Client: Which surface of the target does this nanobody cover?

Consultant: The target is a UpxY family transcription antiterminator from unclassified Bacteroidales, possibly just one domain of it. The nanobody covers a patch formed by two helices and the neighbouring loops and strands. All structures and binding outcomes here are computational estimates, and none has been measured.

Client: The target sequence is: MPLQLTDPSPEGLRWYALKVFYNRVVHVKALFEHEGIQTYVPVHTVEQLDTGRLVYVEKQLIPSLMFVRCEQKWLVDFKQRHNEDFMYYADPERKTPGPIRDEEMRSFILVTSAEAGRNVKYFGADAPEYHTGDRVRVIDGIYKGAEGYIKRIKKDRKLIVAVTGVAVVAVSYIHPEFLEKI

The starting nanobody is: QVQLVESGGGLVQAGGSLRLSCAASGRTGILFVMGWFRQAPGKERESVAAINLITDVTHYADSVKGRFTISRDNSKNTVYLQMNSLKPEDTAVYYCAASTSPRLGLRESFVYWGQGTQVTVSS

Modelled complex:
């Protein structure tokens, strides 16, 4: 467990996931950043035709999804002031914002931000059952330090990295020599 | 809102070492990446090294790989650049920079800049 993100006190900083309404992620991200809150929005680079020419643009990897690092109580209050803009992913038992495990968030950021997300595929409701695969750590290469599950999808080996209850992504082109069972 | 202050620059003979420090203050909680750029007279500012403050992933320019090491303290408010085996070609003003984006190698992402510290490597 990375102590740089130290275990939170009751009012400590944790990562939370948000579903942003009306595709207003840029606006909502700015609202949080204005308050001094760290945000994360996964993006990937895509090719797009612009008047007959190929250009490269960044688009959200996962529609409507963003993450914030803040105190839980502060997020509840902020949500009430901005209830038309977003909702948070809730802890199902407590109805408060569900804190994300730091290890999951670290691995998720690592893999989704590497090489502009080009080797990463998002799964929605069709996400594979991944927890039955081998748990691994990446020990070399551009994803070094990430933890996840190895799973075959359409006969290809993928590294599955998930934020539990929120998002599942698959990473392609993982050399088997870079993997260590944990 | 974020201030970056470099220290540790100076004059050193070729083959020597220096350690640069960059202290961040203000609203540092929004920072994702901190790094070092350098600019020699008449040349474009170039990336040297960067570290993601959440994942600890690092990036180095090819010209410094194996000689320079970026690191940070536990608070994530200070980063260091250990520069070993210095060459006259490393002479430049070194700038600390910070970004709210997790991407390491994109200069346009760095929105906070220090004033710079001079490093001079004599032969």
């Amino acid at each position: 467990m990375p102590l740089q993100l130290t275990d939170p006190s009751p009012e400590g900083l944790r990562w939370y996931a948000l579903k942003v309404f009306y595709n207003r992620v840029v606006h909502v991200k700015a609202l949080f950043e204005h308050e001094g809150i760290q945000t994360y929005v996964p993006v990937h680079t895509v090719e797009q035709l612009d008047t007959g020419r190929l250009v490269y643009v960044e688009k959200q990897l996962i529609p409507s999804l963003m993450f914030v690092r803040c105190e839980q109580k502060w997020l509840v209050d902020f949500k009430q002031r901005h209830n038309e803009d977003f909702m948070y992913y809730a802890d199902p038992e407590r109805k408060t914002p569900g804190p994300i495990r730091d290890e999951e968030m670290r691995s998720f950021i690592l893999v989704t931000s590497a090489e502009a997300g080009r080797n990463v595929k998002y799964f929605g409701a069709d996400a594979p059952e991944y927890h039955t695969g081998d748990r691994v750590r990446v020990i070399d290469g551009i994803y070094k330090g990430a933890e996840g599950y190895i799973k075959r999808i359409k006969k290809d080996r993928k590294l599955i990295v998930a934020v539990t209850g929120v998002a599942v992504v698959a990473v392609s082109y993982i050399h088997p020599e870079f993997l260590e069972k944990i | 809102q974020v201030q970056l202050v470099e220290s540790g620059g100076g004059l050193v003979q070729a083959g020597g070492s220096l350690r640069l420090s960059c202290a961040a203050s203000g609203r540092t909680g929004i920072l994702f990446v901190m790094g070092w750029f350098r600019q020699a007279p008449g040349k474009e500012r170039e990336s040297v090294a960067a570290i993601n403050l959440i994942t600890d992933v690092t990036h180095y320019a090819d010209s410094v790989k194996g000689r320079f090491t970026i690191s940070r303290d536990n608070s994530k408010n200070t980063v260091y650049l250990q520069m070993n085996s210095l060459k006259p070609e490393d002479t430049a003003v070194y700038y600390c920079a910070a970004s709210t984006s997790p991407r390491l190698g994109l200069r346009e992402s760095f929105v906070y800049w220090g004033q710079g510290t001079q490093v001079t490597v004599s032969s």

Where do they meet?

Consultant: I number each chain sequentially, without an antibody scheme, and mutations are always the binder's. In CDR1, Arg27 hydrogen-bonds to the backbone of target His34, Ile30 lies against target Gly36 and Ile37, the Leu31 backbone bonds to target Gln38, and Phe32 meets target Tyr40 and Ile109. In CDR2, Thr55 and Val57 rest on the target helix carrying Arg106, Ile109 and Leu110. In CDR3, Pro102 sits against target Tyr40 and Ser113, and Arg103 forms a salt bridge with target Glu58.

Client: What does Pro102Trp do?

Consultant: It is expected to reduce affinity. Tryptophan keeps proline's contacts with target Tyr40 and Ser113 and adds Val43, so lost contacts are not the explanation. Proline's compact ring may fit better, or help hold CDR3 in shape.

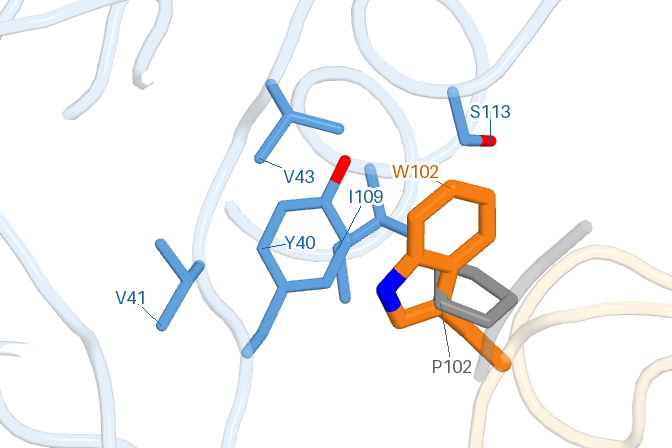
Pro102Trp near target Tyr40, Val43 and Ser113, with the old side chain gray, the new one orange and target residues blue. Throughout, dashed lines are the polar contacts of just the one model drawn; the text counts only contacts that most of the models share.

Client: And Phe32Ile/Ile54Tyr/Thr100His/Arg103Lys?

Consultant: That is a far poorer predicted binder, with no reliable placement on the target. It removes the aromatic ring against target Tyr40 and Ile109, shortens the salt-bridging side chain and enlarges two residues that only graze the target. No single mutation can be blamed.

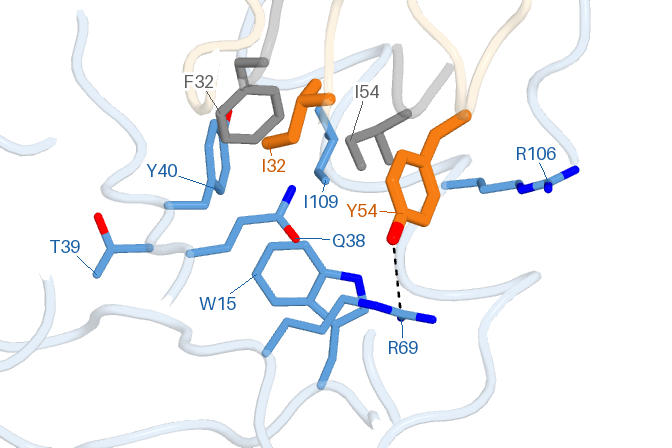
Ile54Tyr and Phe32Ile with target Trp15, Tyr40, Arg106 and Ile109.

Client: How about Pro102Arg?

Consultant: The modelled interaction gets much weaker, and the binding mode becomes uncertain. A long, charged side chain probably suits the spot beside target Tyr40 poorly, and the loop again loses proline's rigidity.

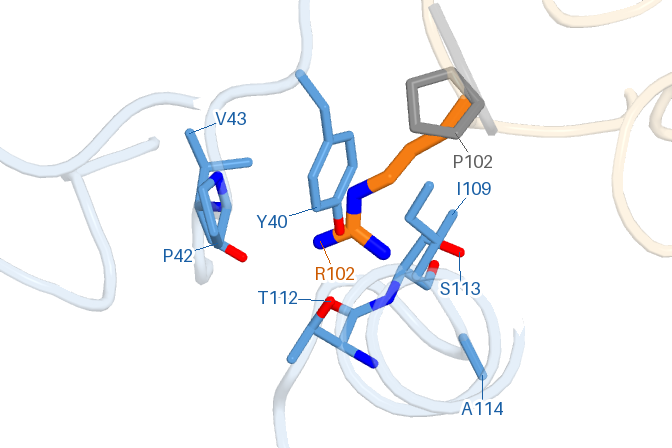
Pro102Arg overlaid on the earlier pose, near target Tyr40, Val43 and Ser113.

Client: What happens with Ile30Arg/Phe32Tyr/Pro102Asn?

Consultant: Affinity is expected to fall sharply, and no convincing complex emerges. Three nonpolar residues that lay against target Gly36, Ile37, Tyr40 and Ile109 all gain polar groups. Burying those may be costly, though their effects cannot be separated here.

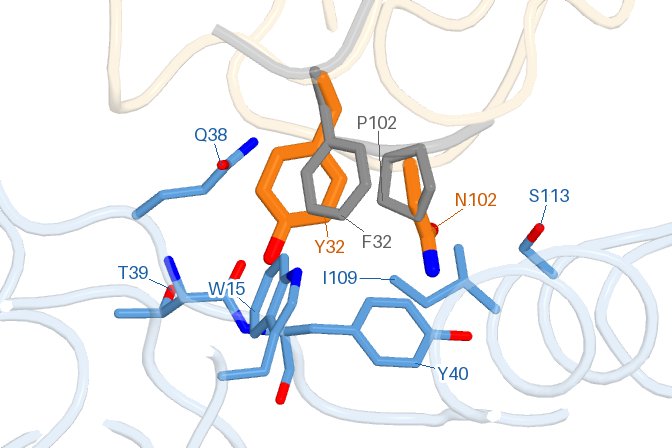
Phe32Tyr and Pro102Asn overlaid on the earlier pose, with target Tyr40, Ile109 and Ser113.

Client: Val57Ile, in CDR2?

Consultant: It makes a poorer predicted binder. Both valine and isoleucine touch target Leu110, so the extra carbon finds no new partner, and the contacts leave the decline unexplained.

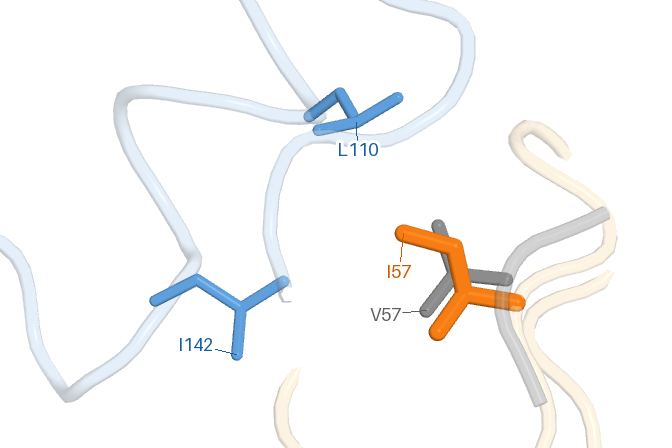
Val57Ile beside target Leu110 and Ile142.

Client: What about Phe32Trp/Asp56Gly/Val57Ser?

Consultant: The modelled interaction weakens greatly, leaving the nanobody's position unresolved. Asp56 had no stable contact, while Val57 touched target Leu110. The larger ring at 32 might crowd target Tyr40 and Ile109, but this variant does not isolate it.

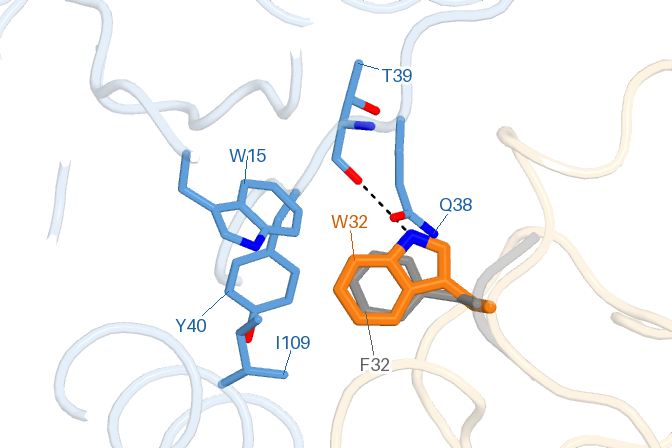
Phe32Trp among target Trp15, Gln38, Tyr40 and Ile109.

Client: And Phe32Trp/Thr55His/Val57Thr/Arg103Glu?

Consultant: This is expected to reduce affinity greatly, and it gives no dependable pose. Besides enlarging residue 32, it alters both CDR2 contacts with the target helix and puts a negative charge where arginine paired with target Glu58. Repulsion is one plausible contributor.

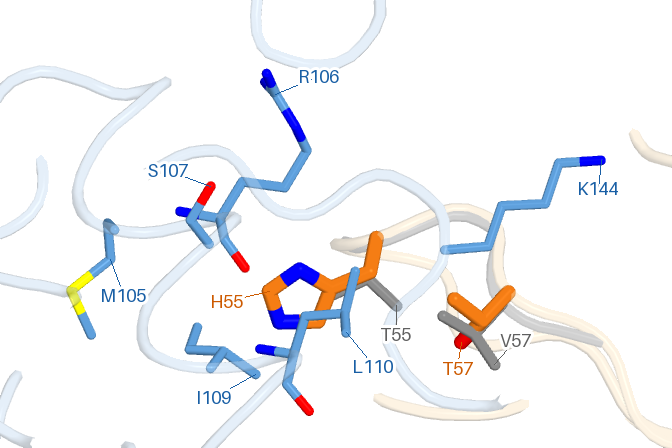
Thr55His and Val57Thr overlaid on the earlier pose, by target Arg106, Ile109 and Leu110.

Client: How does Gly29Glu/Ile30Ala/Leu31Ile/Phe32Ser fare?

Consultant: It is a much poorer predicted binder, and where it would sit is unclear. Alanine and serine remove most of the CDR1 bulk that covered target Gly36, Ile37, Tyr40 and Ile109, which could matter, as could the other two mutations. The starting design remains the running best.

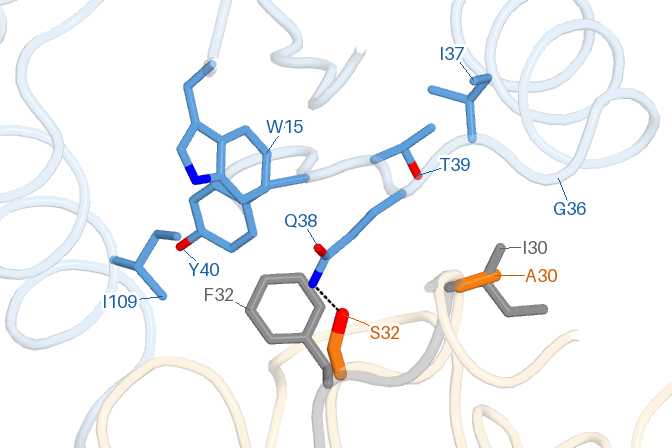
Phe32Ser and Ile30Ala with target Gly36, Ile37, Tyr40 and Ile109.

Client: What does Ile54Phe do?

Consultant: It is expected to enhance affinity, and becomes the running best. Isoleucine in this CDR2 position only brushed the target, whereas phenylalanine nestles against target Trp15, Asp102, Met105, Arg106 and Ile109. The broad ring seems to fill an underused, largely nonpolar space. Binder Phe32 also gains target Trp15, while binder Thr55 loses target Leu110.

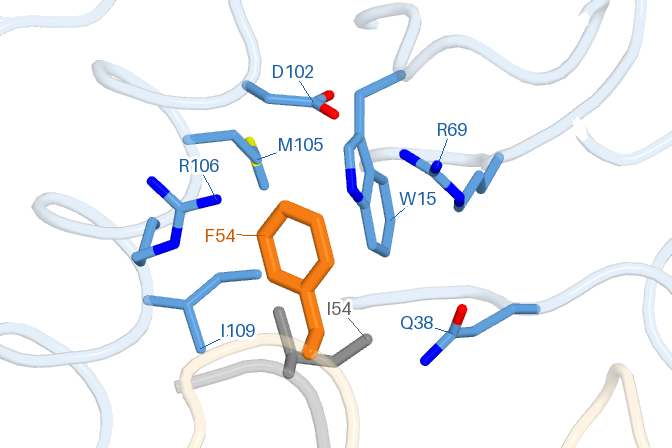
Ile54Phe among target Trp15, Asp102, Met105, Arg106 and Ile109.

Client: With that carried forward, what about Arg103His?

Consultant: The modelled interaction gets weaker. The pose shifts, and histidine lies against target Val43 and Ser113 instead of pairing with Glu58. Those contacts apparently do not make up for the lost salt bridge.

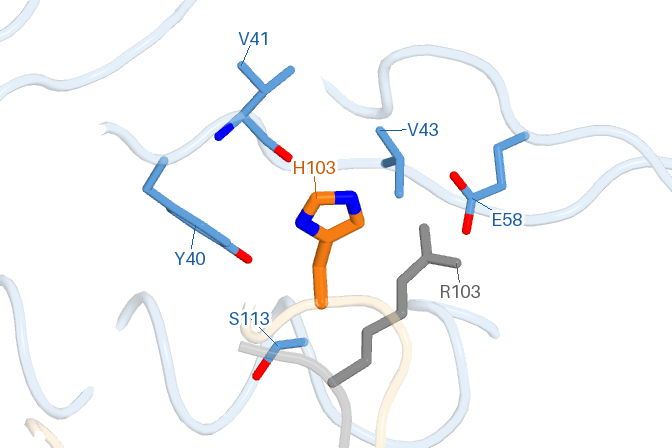
Arg103His near target Val43, Glu58 and Ser113, with the old binder overlaid on the new pose.

Client: Gly29Leu/Ile30Val/Leu31Phe/Thr55Tyr?

Consultant: Predicted affinity drops steeply, with no trustworthy arrangement of the pair. Three mutations reshape the CDR1 stretch along target Gly36 and Gln38, and the fourth puts a large ring where threonine met target Arg106 and Ile109. Crowding is possible at either site.

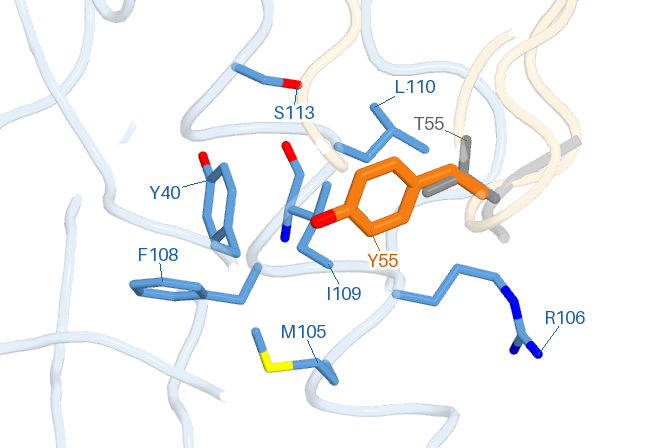
Thr55Tyr overlaid on the earlier pose, beside target Arg106, Ile109 and Leu110.

Client: And Phe32Tyr by itself?

Consultant: The result is a far poorer predicted binder that cannot be placed with confidence. Phenylalanine was surrounded by target Trp15, Gln38, Tyr40 and Ile109, and tyrosine adds only a hydroxyl. That suggests a snug site intolerant of extra size or polarity, consistent with every earlier variant that altered residue 32.

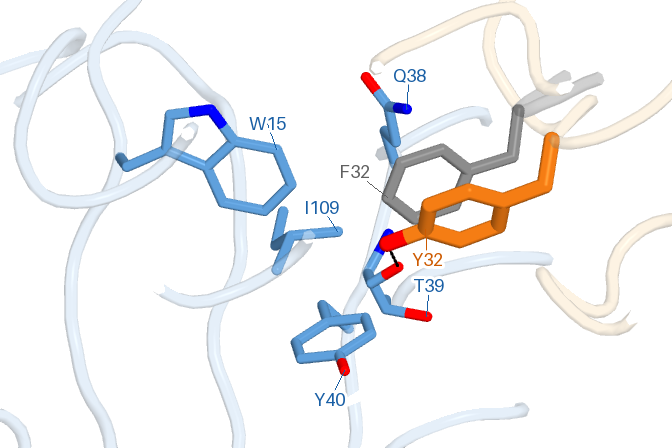
Phe32Tyr among target Trp15, Gln38, Tyr40 and Ile109.

Client: What about Asn52Gln/Val57Ser/Gly105Arg?

Consultant: The modelled interaction gets stronger, making this the running best. Asparagine had no lasting contact, but the longer glutamine hydrogen-bonds to target Ser113. The pose shifts: Ser57 only skims target Leu110, binder Thr55 regains it, and binder Phe32 loses target Trp15. Binder Arg105 has no steady partner in this model. The new bond may help, but the credit belongs to the set.

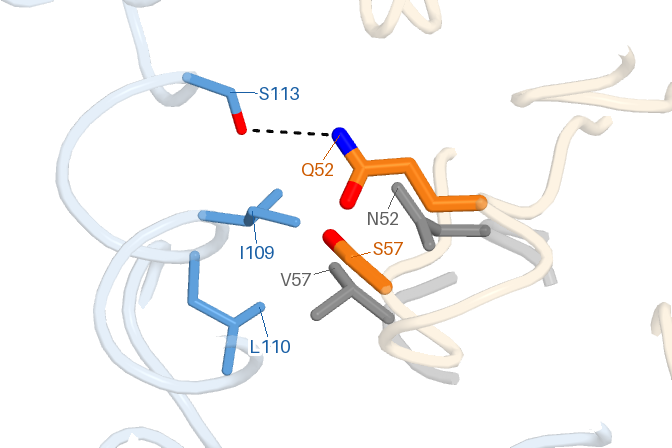
Asn52Gln and Val57Ser with target Ile109, Leu110 and Ser113.

Client: On that background, Gly29Ser?

Consultant: Predicted affinity is essentially unchanged, so the running best stays. Glycine grazed target Gly36 and Gln38. Serine hydrogen-bonds to the Gly36 backbone, and binder Leu31 recovers its backbone bond to Gln38. These bonds may merely replace ones made with water.

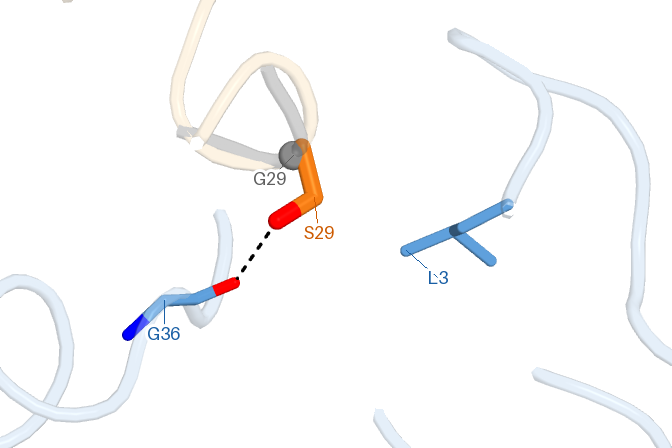
Gly29Ser near target Leu3 and Gly36.

Client: And Gly29Ser/Val33Thr/Ser101Gly/Arg103His?

Consultant: Together they are expected to enhance affinity, and all four enter the running best. The Ser29 and Leu31 bonds appear again. His103 now hydrogen-bonds to target Glu58 in place of the salt bridge, and binder Thr100 both bonds to and rests against target Glu33. Binder positions 33 and 101 make no stable contact before or after, but may adjust the loops. Since Gly29Ser alone was neutral and Arg103His was unfavorable on an earlier background, context seems to matter.

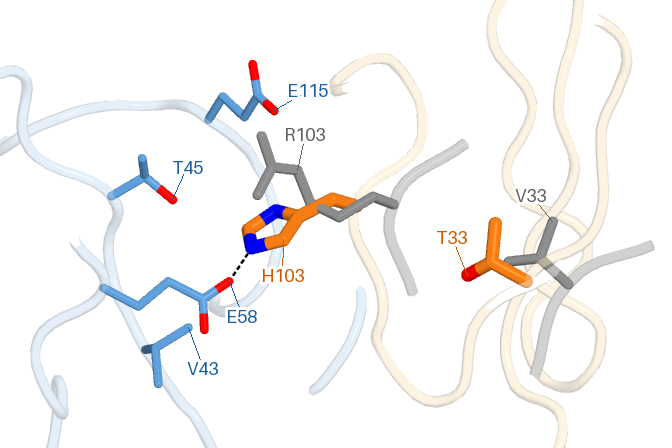
Arg103His and Val33Thr with target Val43, Thr45, Glu58 and Glu115.

Client: What does Gln52Asn/Leu53Pro/Phe54Ile do?

Consultant: The modelled interaction becomes far weaker. Asn52 lacks the bond to target Ser113, and Ile54 keeps target Arg106 and Ile109 but gives up Trp15, Asp102 and Met105. Position 53 has no steady contact either way, though proline could distort CDR2. As the pose shifts, binder Leu31 loses target Gln38 and binder Thr55 loses target Arg106. A new bond from binder Ser109 to target Glu58 apparently cannot compensate.

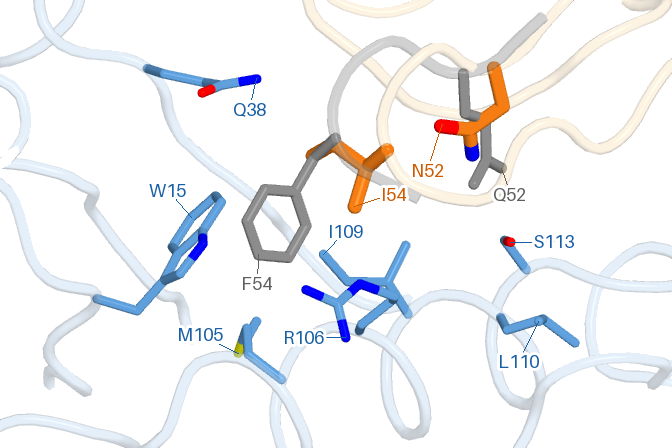
Phe54Ile and Gln52Asn with target Trp15, Met105, Ile109 and Ser113.

Client: How about Arg27Glu/Leu53Gln/Thr55Tyr?

Consultant: It is a much poorer predicted binder, and adopts a different pose. Glu27 loses arginine's bonds to the backbone of target Glu33 and His34, which fits glutamate's inability to donate them. Gln53, at a position that had no partner, bonds to target Lys19, and Tyr55 leaves the target helix for Met87. The individual contributions are unknown.

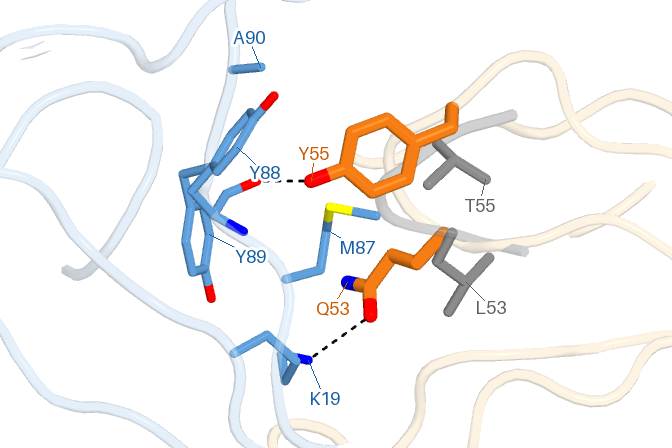
Thr55Tyr and Leu53Gln near target Lys19 and Met87, with the old binder overlaid on the new pose.

Client: Which design is best overall?

Consultant: The one carrying Gly29Ser/Val33Thr/Asn52Gln/Ile54Phe/Val57Ser/Ser101Gly/Arg103His/Gly105Arg. It is a far better predicted binder than the start, with a confidently modelled interface. In it, binder Arg105 also forms a salt bridge with target Glu115, and binder Leu106 rests on target Tyr56.

Its sequence is: QVQLVESGGGLVQAGGSLRLSCAASGRTSILFTMGWFRQAPGKERESVAAIQLFTDSTHYADSVKGRFTISRDNSKNTVYLQMNSLKPEDTAVYYCAASTGPHLRLRESFVYWGQGTQVTVSS

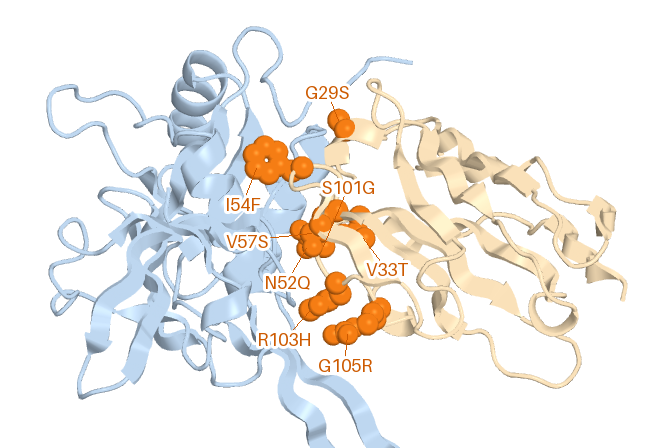
The final complex, with the target pale blue, the binder pale orange and side chains that differ from the start as orange spheres.

Client: So what does this target want from a binder?

Consultant: The predictions favor a closely fitted nonpolar core around target Ile109 and Tyr40. That means phenylalanine at binder position 32, another at 54 reaching target Trp15 and Met105, and proline at 102. Single mutations support each of these. Binder Ile30 and the small Thr55 flank them, though they changed only in combinations.

Around that core, the models favor hydrogen-bond donors: binder Arg27 and Ser29 toward the target backbone from Glu33 to Gly36, Gln52 toward target Ser113, Thr100 toward target Glu33, and arginine or, in a suitable context, histidine at 103 toward target Glu58. Binder Arg105 complements target Glu115. Their separate contributions are less certain.

The predictions argue against tyrosine at binder position 32, tryptophan or arginine at 102, and isoleucine at 57. More tentatively, they disfavor other replacements at 32, bulky rings at 55 and glutamate at 27 or 103. An added contact alone does not guarantee a better predicted binder.